# Mutating a minibinder against an Erwiniaceae phosphopantetheine-binding protein

The landmark of this site is a serine in an Asp-Ser-Leu motif, the usual attachment point for phosphopantetheine in carrier proteins. The target is a phosphopantetheine-binding protein from Erwiniaceae, possibly just one domain of it, and the binder is a helical 90-residue miniprotein.

Target: MDTDAGVDQRELRERIRQIIARCAALDSAAIDDSSWLAIDLYIDSLILTEIVYETEAAFAISIHESEMTGINQVADYYLLVANKLARR

Starting binder: SIEEIARIEREIYGLYRDFRENGNLEAKEEALVKLEELREALLVAAEGAEDPELQKAAVEAFYDQAKSMIENDAPANELDQYILHFLLAQ

Predicted structure:
Amino acid sequence: MDTDAGVDQRELRERIRQIIARCAALDSAAIDDSSWLAIDLYIDSLILTEIVYETEAAFAISIHESEMTGINQVADYYLLVANKLARR
Amino acid sequence: SIEEIARIEREIYGLYRDFRENGNLEAKEEALVKLEELREALLVAAEGAEDPELQKAAVEAFYDQAKSMIENDAPANELDQYILHFLLAQ
């Protein structure tokens, strides 16, 4: 049985969490799926720009700002990246 | 500067959260003051845009909508999302 989907999702989330933690100067353990980027993590537009840039580089994907419109919680961002990876 | 804009952005988030979570009406008024400061910083930045007139119009539309959201007691997540996504596009 290939369990890559479950492991890939956990690994994907961890890689994204580390990017967020580095850019926002947070402990990665403090970042929950339900965390609100702006109001819980205090991620402003400058930090979010850095997160997107680092994500694009780490995963070799392109994220347009129009795709960020519905991205408010960390879990939303995980799903965005997962979808971009599935479609590349 | 983009650091100045980000700092004002964070101040708005904190002030509006205080209003929505704690009922601090003074924080709501302070958020409106900071939104005006954000507008001014964005208008200055717009002078360097490819089309400054178009960018200034976008800033004014953003300001009017965000101000309306604050004045109508929009949920904090809606206001923060609106501001964050406008600024991300800059």
């Amino acid at each position: 049985m290939d369990t890559d989907a479950g492991v890939d999702q956990r690994e994907l989330r961890e890689r994204i969490r580390q990017i967020i933690a580095r850019c926002a100067a947070l402990d990665s353990a403090a970042i929950d799926d339900s965390s609100w980027l702006a109001i819980d993590l205090y991620i402003d537009s400058l930090i979010l720009t850095e997160i997107v840039y680092e994500t694009e580089a780490a995963f070799a994907i392109s994220i347009h700002e129009s795709e960020m419109t519905g991205i408010n919680q960390v879990a939303d961002y995980y799903l965005l990246v997962a979808n971009k990876l599935a479609r590349r | 500067s983009i650091e100045e804009i980000a700092r004002i952005e964070r101040e708005i988030y904190g002030l509006y959260r205080d209003f929505r979570e704690n009922g601090n009406l003074e924080a709501k008024e302070e958020a409106l003051v900071k939104l005006e400061e954000l507008r001014e910083a964005l208008l200055v930045a717009a002078e360097g845009a490819e089309d400054p007139e178009l960018q200034k119009a976008a800033v004014e539309a953003f300001y009017d909508q965000a101000k309306s959201m604050i004045e109508n007691d929009a949920p904090a997540n809606e206001l923060d999302q609106y501001i964050l996504h406008f600024l991300l596009a800059q």

All structures and effects here come from comparing computed models, and none is measured. Each step mutates the reference, meaning the best design so far.

## Step 1: L88F

Binder Leu88, on helix 4, rests against target Leu48, Thr49 and Met68. Swapping in phenylalanine brings a large predicted gain and a new reference. The ring keeps those neighbors and also reaches Val52 and Glu65, so it probably fills this mostly nonpolar patch more completely.

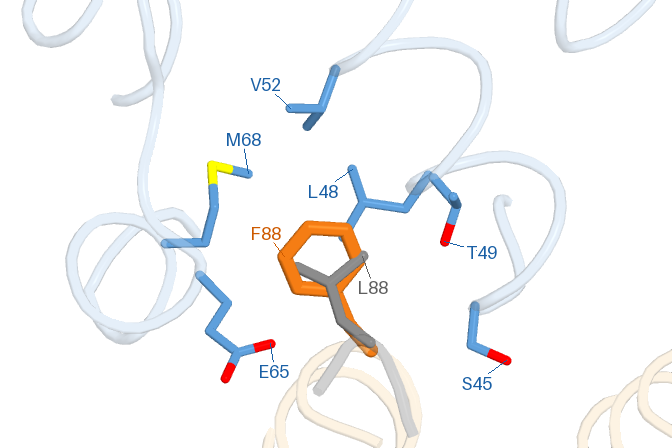
L88F beside target Leu48, Thr49, Val52, Glu65 and Met68, with the old side chain gray, the new one orange and target residues blue. Throughout, dashed lines are the polar contacts of just the one model drawn; the discussion ignores those that don't recur across predictions.

## Step 2: Q81M

Also on helix 4, Gln81 touches target Trp36 and Asn72. Methionine gives a predicted gain and is kept. It adds contact with target Leu37 and Ala38, which plausibly prefer a flexible, greasy chain to an amide.

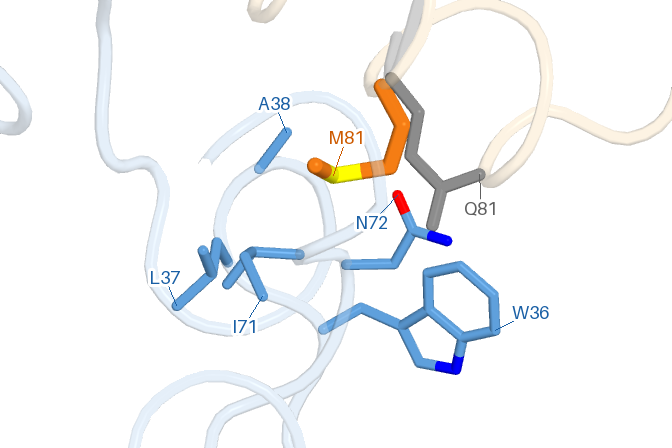
Q81M with target Trp36, Leu37, Ala38 and Asn72.

## Step 3: F88Q

Phe88 spans the target patch from Leu48 to Met68. Glutamine here causes a large predicted loss and is rejected. The model cannot place the binder with confidence, so there are no new contacts to interpret, though a polar amide seems a poor substitute for the ring.

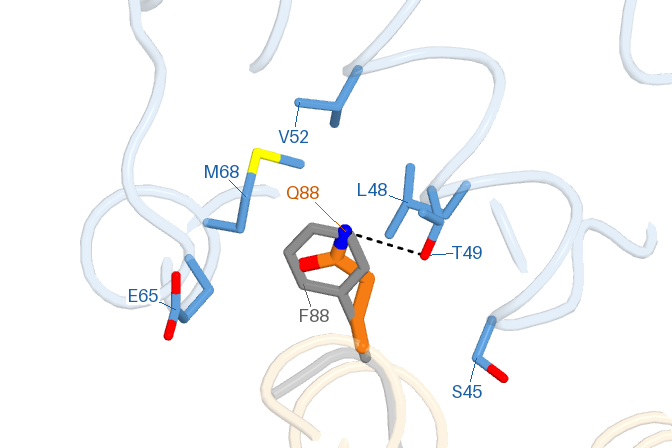
F88Q with target Leu48, Thr49, Val52 and Met68.

## Step 4: I2R+E3R

At the start of helix 1, Ile2 leans on target Leu46, and Glu3 only grazes it. The pair yields a predicted gain and joins the reference. The arginines meet Leu46 much as their predecessors do, so local contacts don't explain the result. Added positive charge may suit the acidic target, but neither mutation can be credited alone.

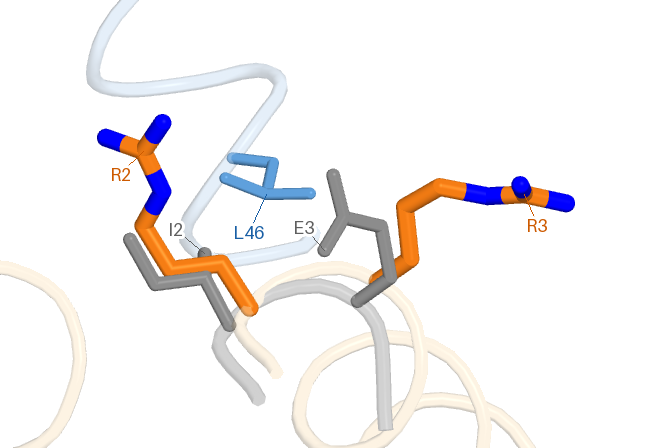
I2R+E3R near target Leu46.

## Step 5: S68A

Binder Ser68, on helix 3, has no lasting contact with the target. Alanine leaves the prediction essentially unchanged, and the reference stands. The new side chain also stays out of the interface, which likely explains the indifference.

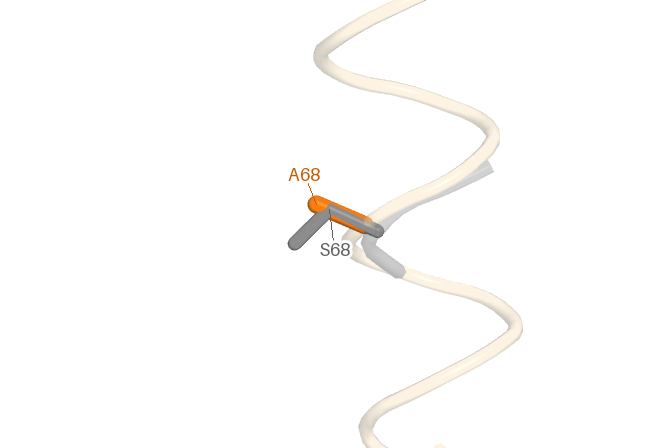
S68A, with no target residue near enough to draw.

## Step 6: F88L

This puts the original leucine in place of the ring that reaches target Val52 and Glu65. The result is a large predicted loss, so Phe88 stays. Leucine retains Leu48, Thr49 and Met68 but falls short of the other two. Being hydrophobic is apparently not enough.

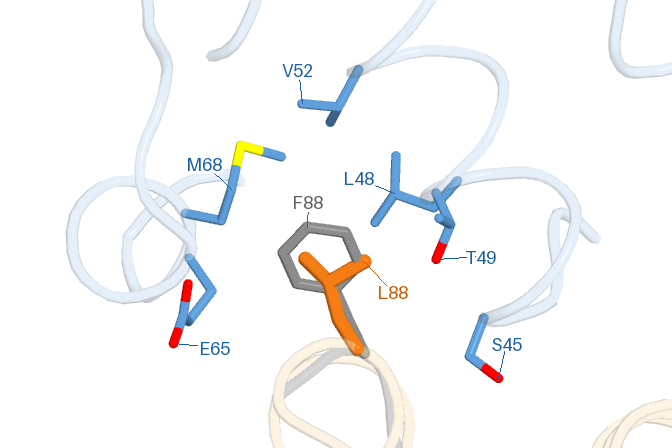
F88L with target Leu48, Thr49, Val52, Glu65 and Met68.

## Step 7: F88Y

Tyrosine adds a hydroxyl to the ring lying against target Leu48, Val52 and Met68. The predicted effect is neutral, and the reference keeps phenylalanine. Tyr88 touches the same residues, suggesting that the ring does the work and the hydroxyl is merely tolerated.

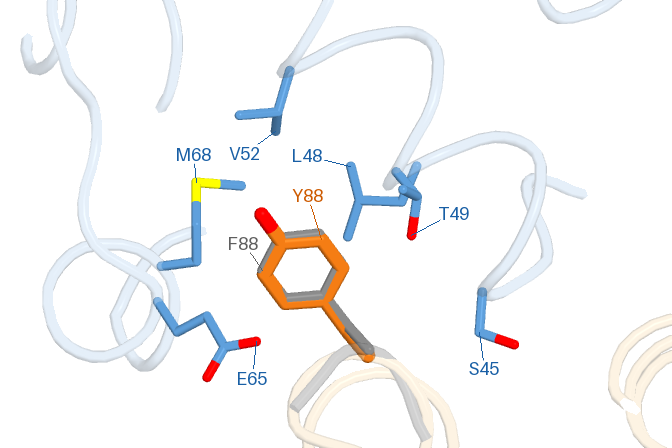
F88Y with target Leu48, Val52, Glu65 and Met68.

## Step 8: F88H

Histidine is a smaller, more polar ring than Phe88, whose partners include target Thr49 and Val52. A predicted loss follows, and the mutation is dropped. His88 hydrogen-bonds to Thr49 but misses Val52, and the bond seemingly cannot make up for the reduced nonpolar coverage.

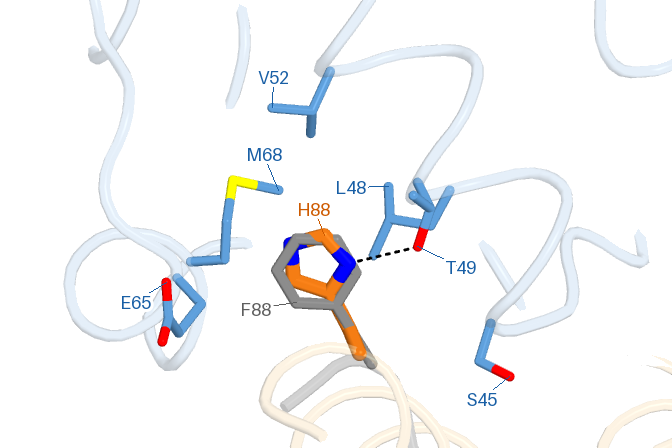
F88H with target Leu48, Thr49, Val52 and Met68.

## Step 9: H85L

His85, on helix 4, hydrogen-bonds to target Asn72 and to the backbone of Met68, Thr69 and Ile71. With leucine there is a large predicted loss, so histidine remains. Leu85 touches only Met68. A bulky, branched hydrocarbon may fit badly against this loop's polar backbone.

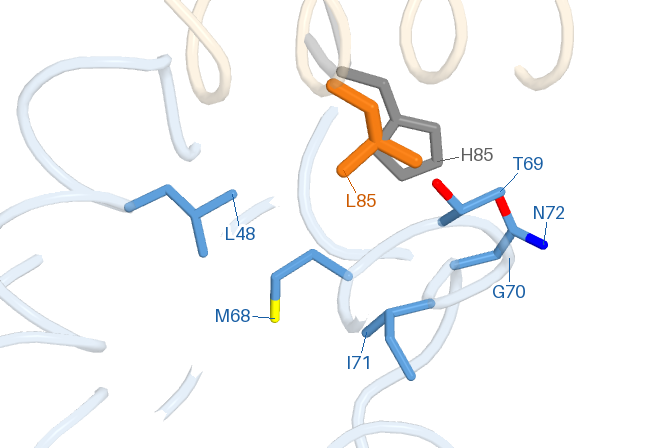
H85L with target Met68, Thr69, Ile71 and Asn72.

## Step 10: M81F

Met81 lies against target Trp36, Leu37 and Asn72. Phenylalanine produces a predicted loss and is not kept. The ring trades Trp36 and Leu37 for Thr69, while binder His85 loses its hydrogen bonds to Thr69 and Asn72. It is probably too rigid to follow methionine's path.

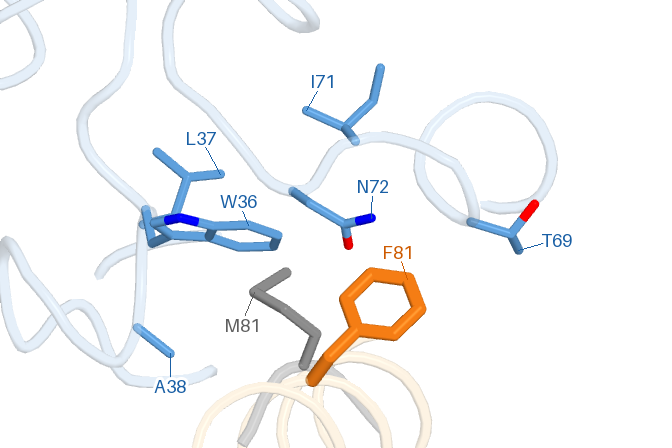
M81F with target Trp36, Leu37, Thr69 and Asn72.

## Step 11: D80G

Asp80, on helix 4, just brushes target Ala38 and Ile39. Glycine delivers a predicted gain and enters the reference. Gly80 itself hardly meets Ala38, but binder Ala76 now contacts Ile39, Leu84 reaches Ala38, and Ala6 meets Asp44. Removing a carboxylate beside nonpolar residues may let the binder settle closer.

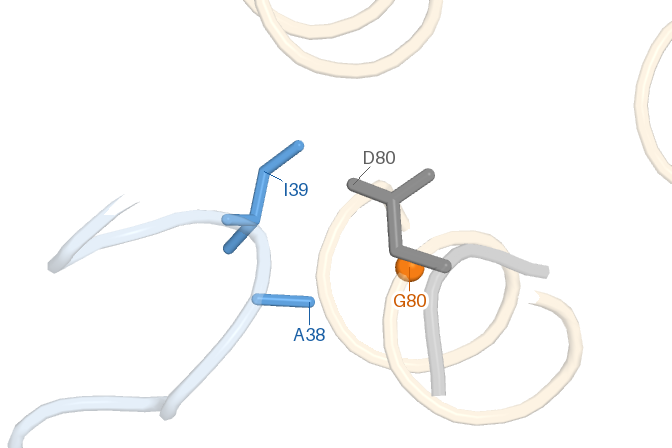
D80G with target Ala38 and Ile39.

## Step 12: A89L

Ala89, near the end of helix 4, skims target Glu65. Leucine makes no real predicted difference and is left out. It does make fuller contact with Glu65, but a hydrocarbon against a charged residue at the rim presumably earns little.

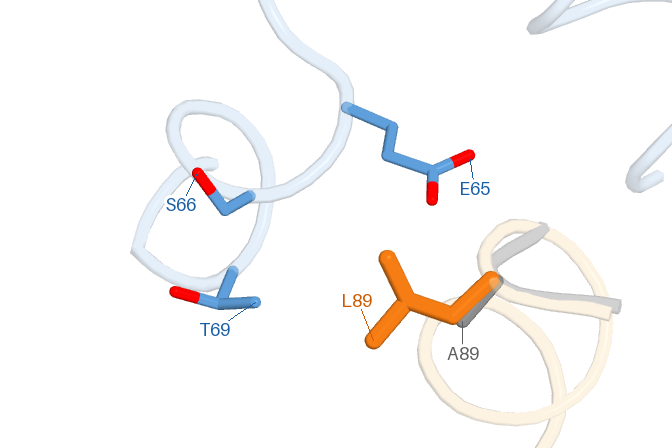
A89L with target Glu65, Ser66 and Thr69.

## Step 13: F88S

Serine removes the ring covering target Leu48, Thr49, Val52, Glu65 and Met68. This is a predicted loss, and Phe88 is retained. Ser88 only grazes Ser45, Leu48 and Glu65, likely leaving the patch bare, and binder Met81 slips off Trp36, Leu37 and Ala38. The contacts don't explain why serine costs less than leucine does in step 6, though the references differ.

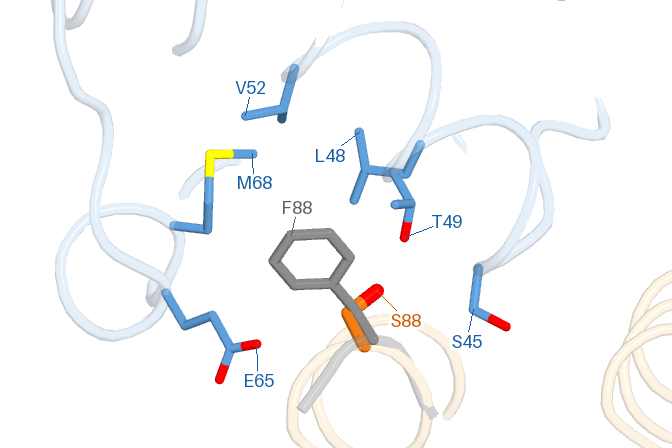
F88S with target Ser45, Leu48, Val52 and Glu65.

## Step 14: I8L+V44A

Neither binder Ile8, on helix 1, nor binder Val44, on helix 2, touches the target consistently. Together the mutations leave the prediction level, and neither is adopted. Both replacements likewise stay clear of the target.

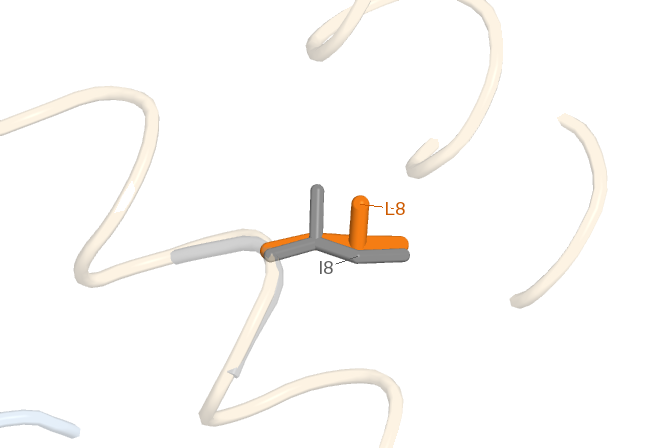
I8L, with no target residue close enough to show.

## Step 15: H85A

In the current reference, His85 hydrogen-bonds to target Asn72 and the Ile71 backbone. Alanine comes out as a predicted tie, so the reference holds. Ala85 makes no stable contact, while binder Tyr13 picks up target Tyr42 and Met81 loses Leu37 and Ala38. The histidine's bonds thus look dispensable, and the loss in step 9 more likely reflects leucine's poor fit.

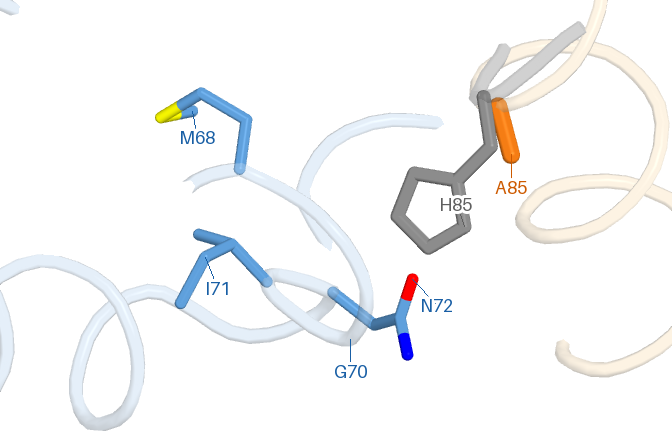
H85A with target Met68, Ile71 and Asn72.

## Step 16: L84Y

Leu84, on helix 4, nestles among target Ala38, Asp44, Ser45 and Leu48. Tyrosine leads to a large predicted loss and is discarded. It gains Leu37 but gives up Asp44 and Ser45, and binder Met81 loses Trp36, Leu37 and Ala38. The ring is probably too big and displaces its neighbor.

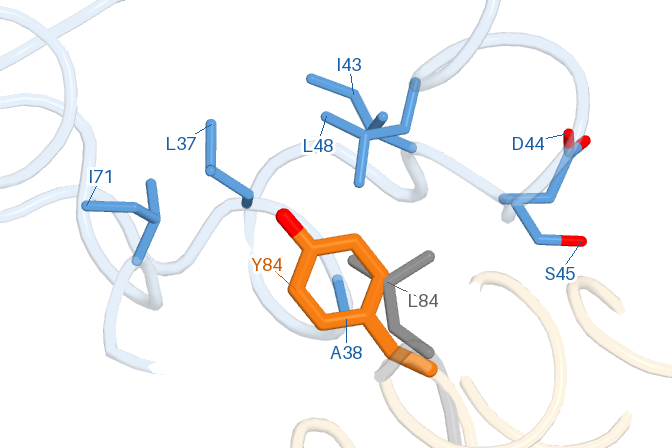
L84Y with target Leu37, Ala38, Asp44, Ser45 and Leu48.

## The final design

The best design carries I2R+E3R+D80G+Q81M+L88F. It shows a large predicted gain over the start, with a confidently modelled interface.

Final binder: SRREIARIEREIYGLYRDFRENGNLEAKEEALVKLEELREALLVAAEGAEDPELQKAAVEAFYDQAKSMIENDAPANELGMYILHFLFAQ

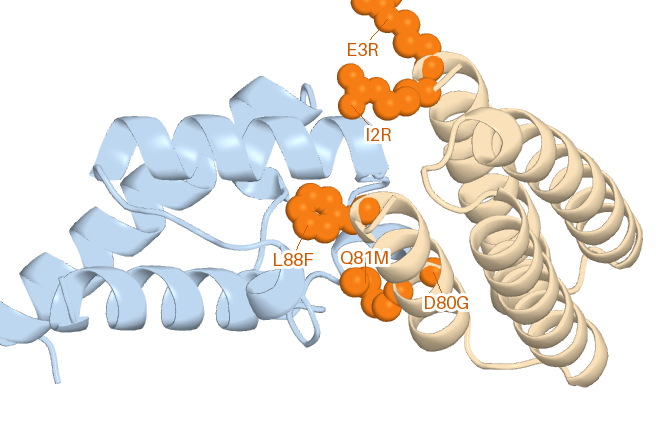
The final complex, target pale blue and binder pale orange, with side chains that differ from the start as orange spheres.

## What this target wants

The predictions favor an interface built around binder helix 4. Position 88 wants phenylalanine or tyrosine to cover target Leu48, Thr49, Val52, Glu65 and Met68, and smaller or more polar side chains fare worse. Position 81 favors flexible methionine against Trp36, Leu37 and Ala38, over glutamine or phenylalanine. Leucine suits position 84 beside Ser45, where tyrosine is best avoided. Position 85 accepts histidine or alanine but not leucine, and position 80 does better with glycine than aspartate.

Helix 1 supplies polar contacts in the model: Glu9 hydrogen-bonds to target Ser45, Arg10 forms a salt bridge with Asp44, and Arg17 bonds to the Ile39 backbone. These positions are never mutated, so their importance is untested. Arginines at binder positions 2 and 3 are favored as a pair, while the mutations tried at the rim or away from the interface offer no predicted benefit.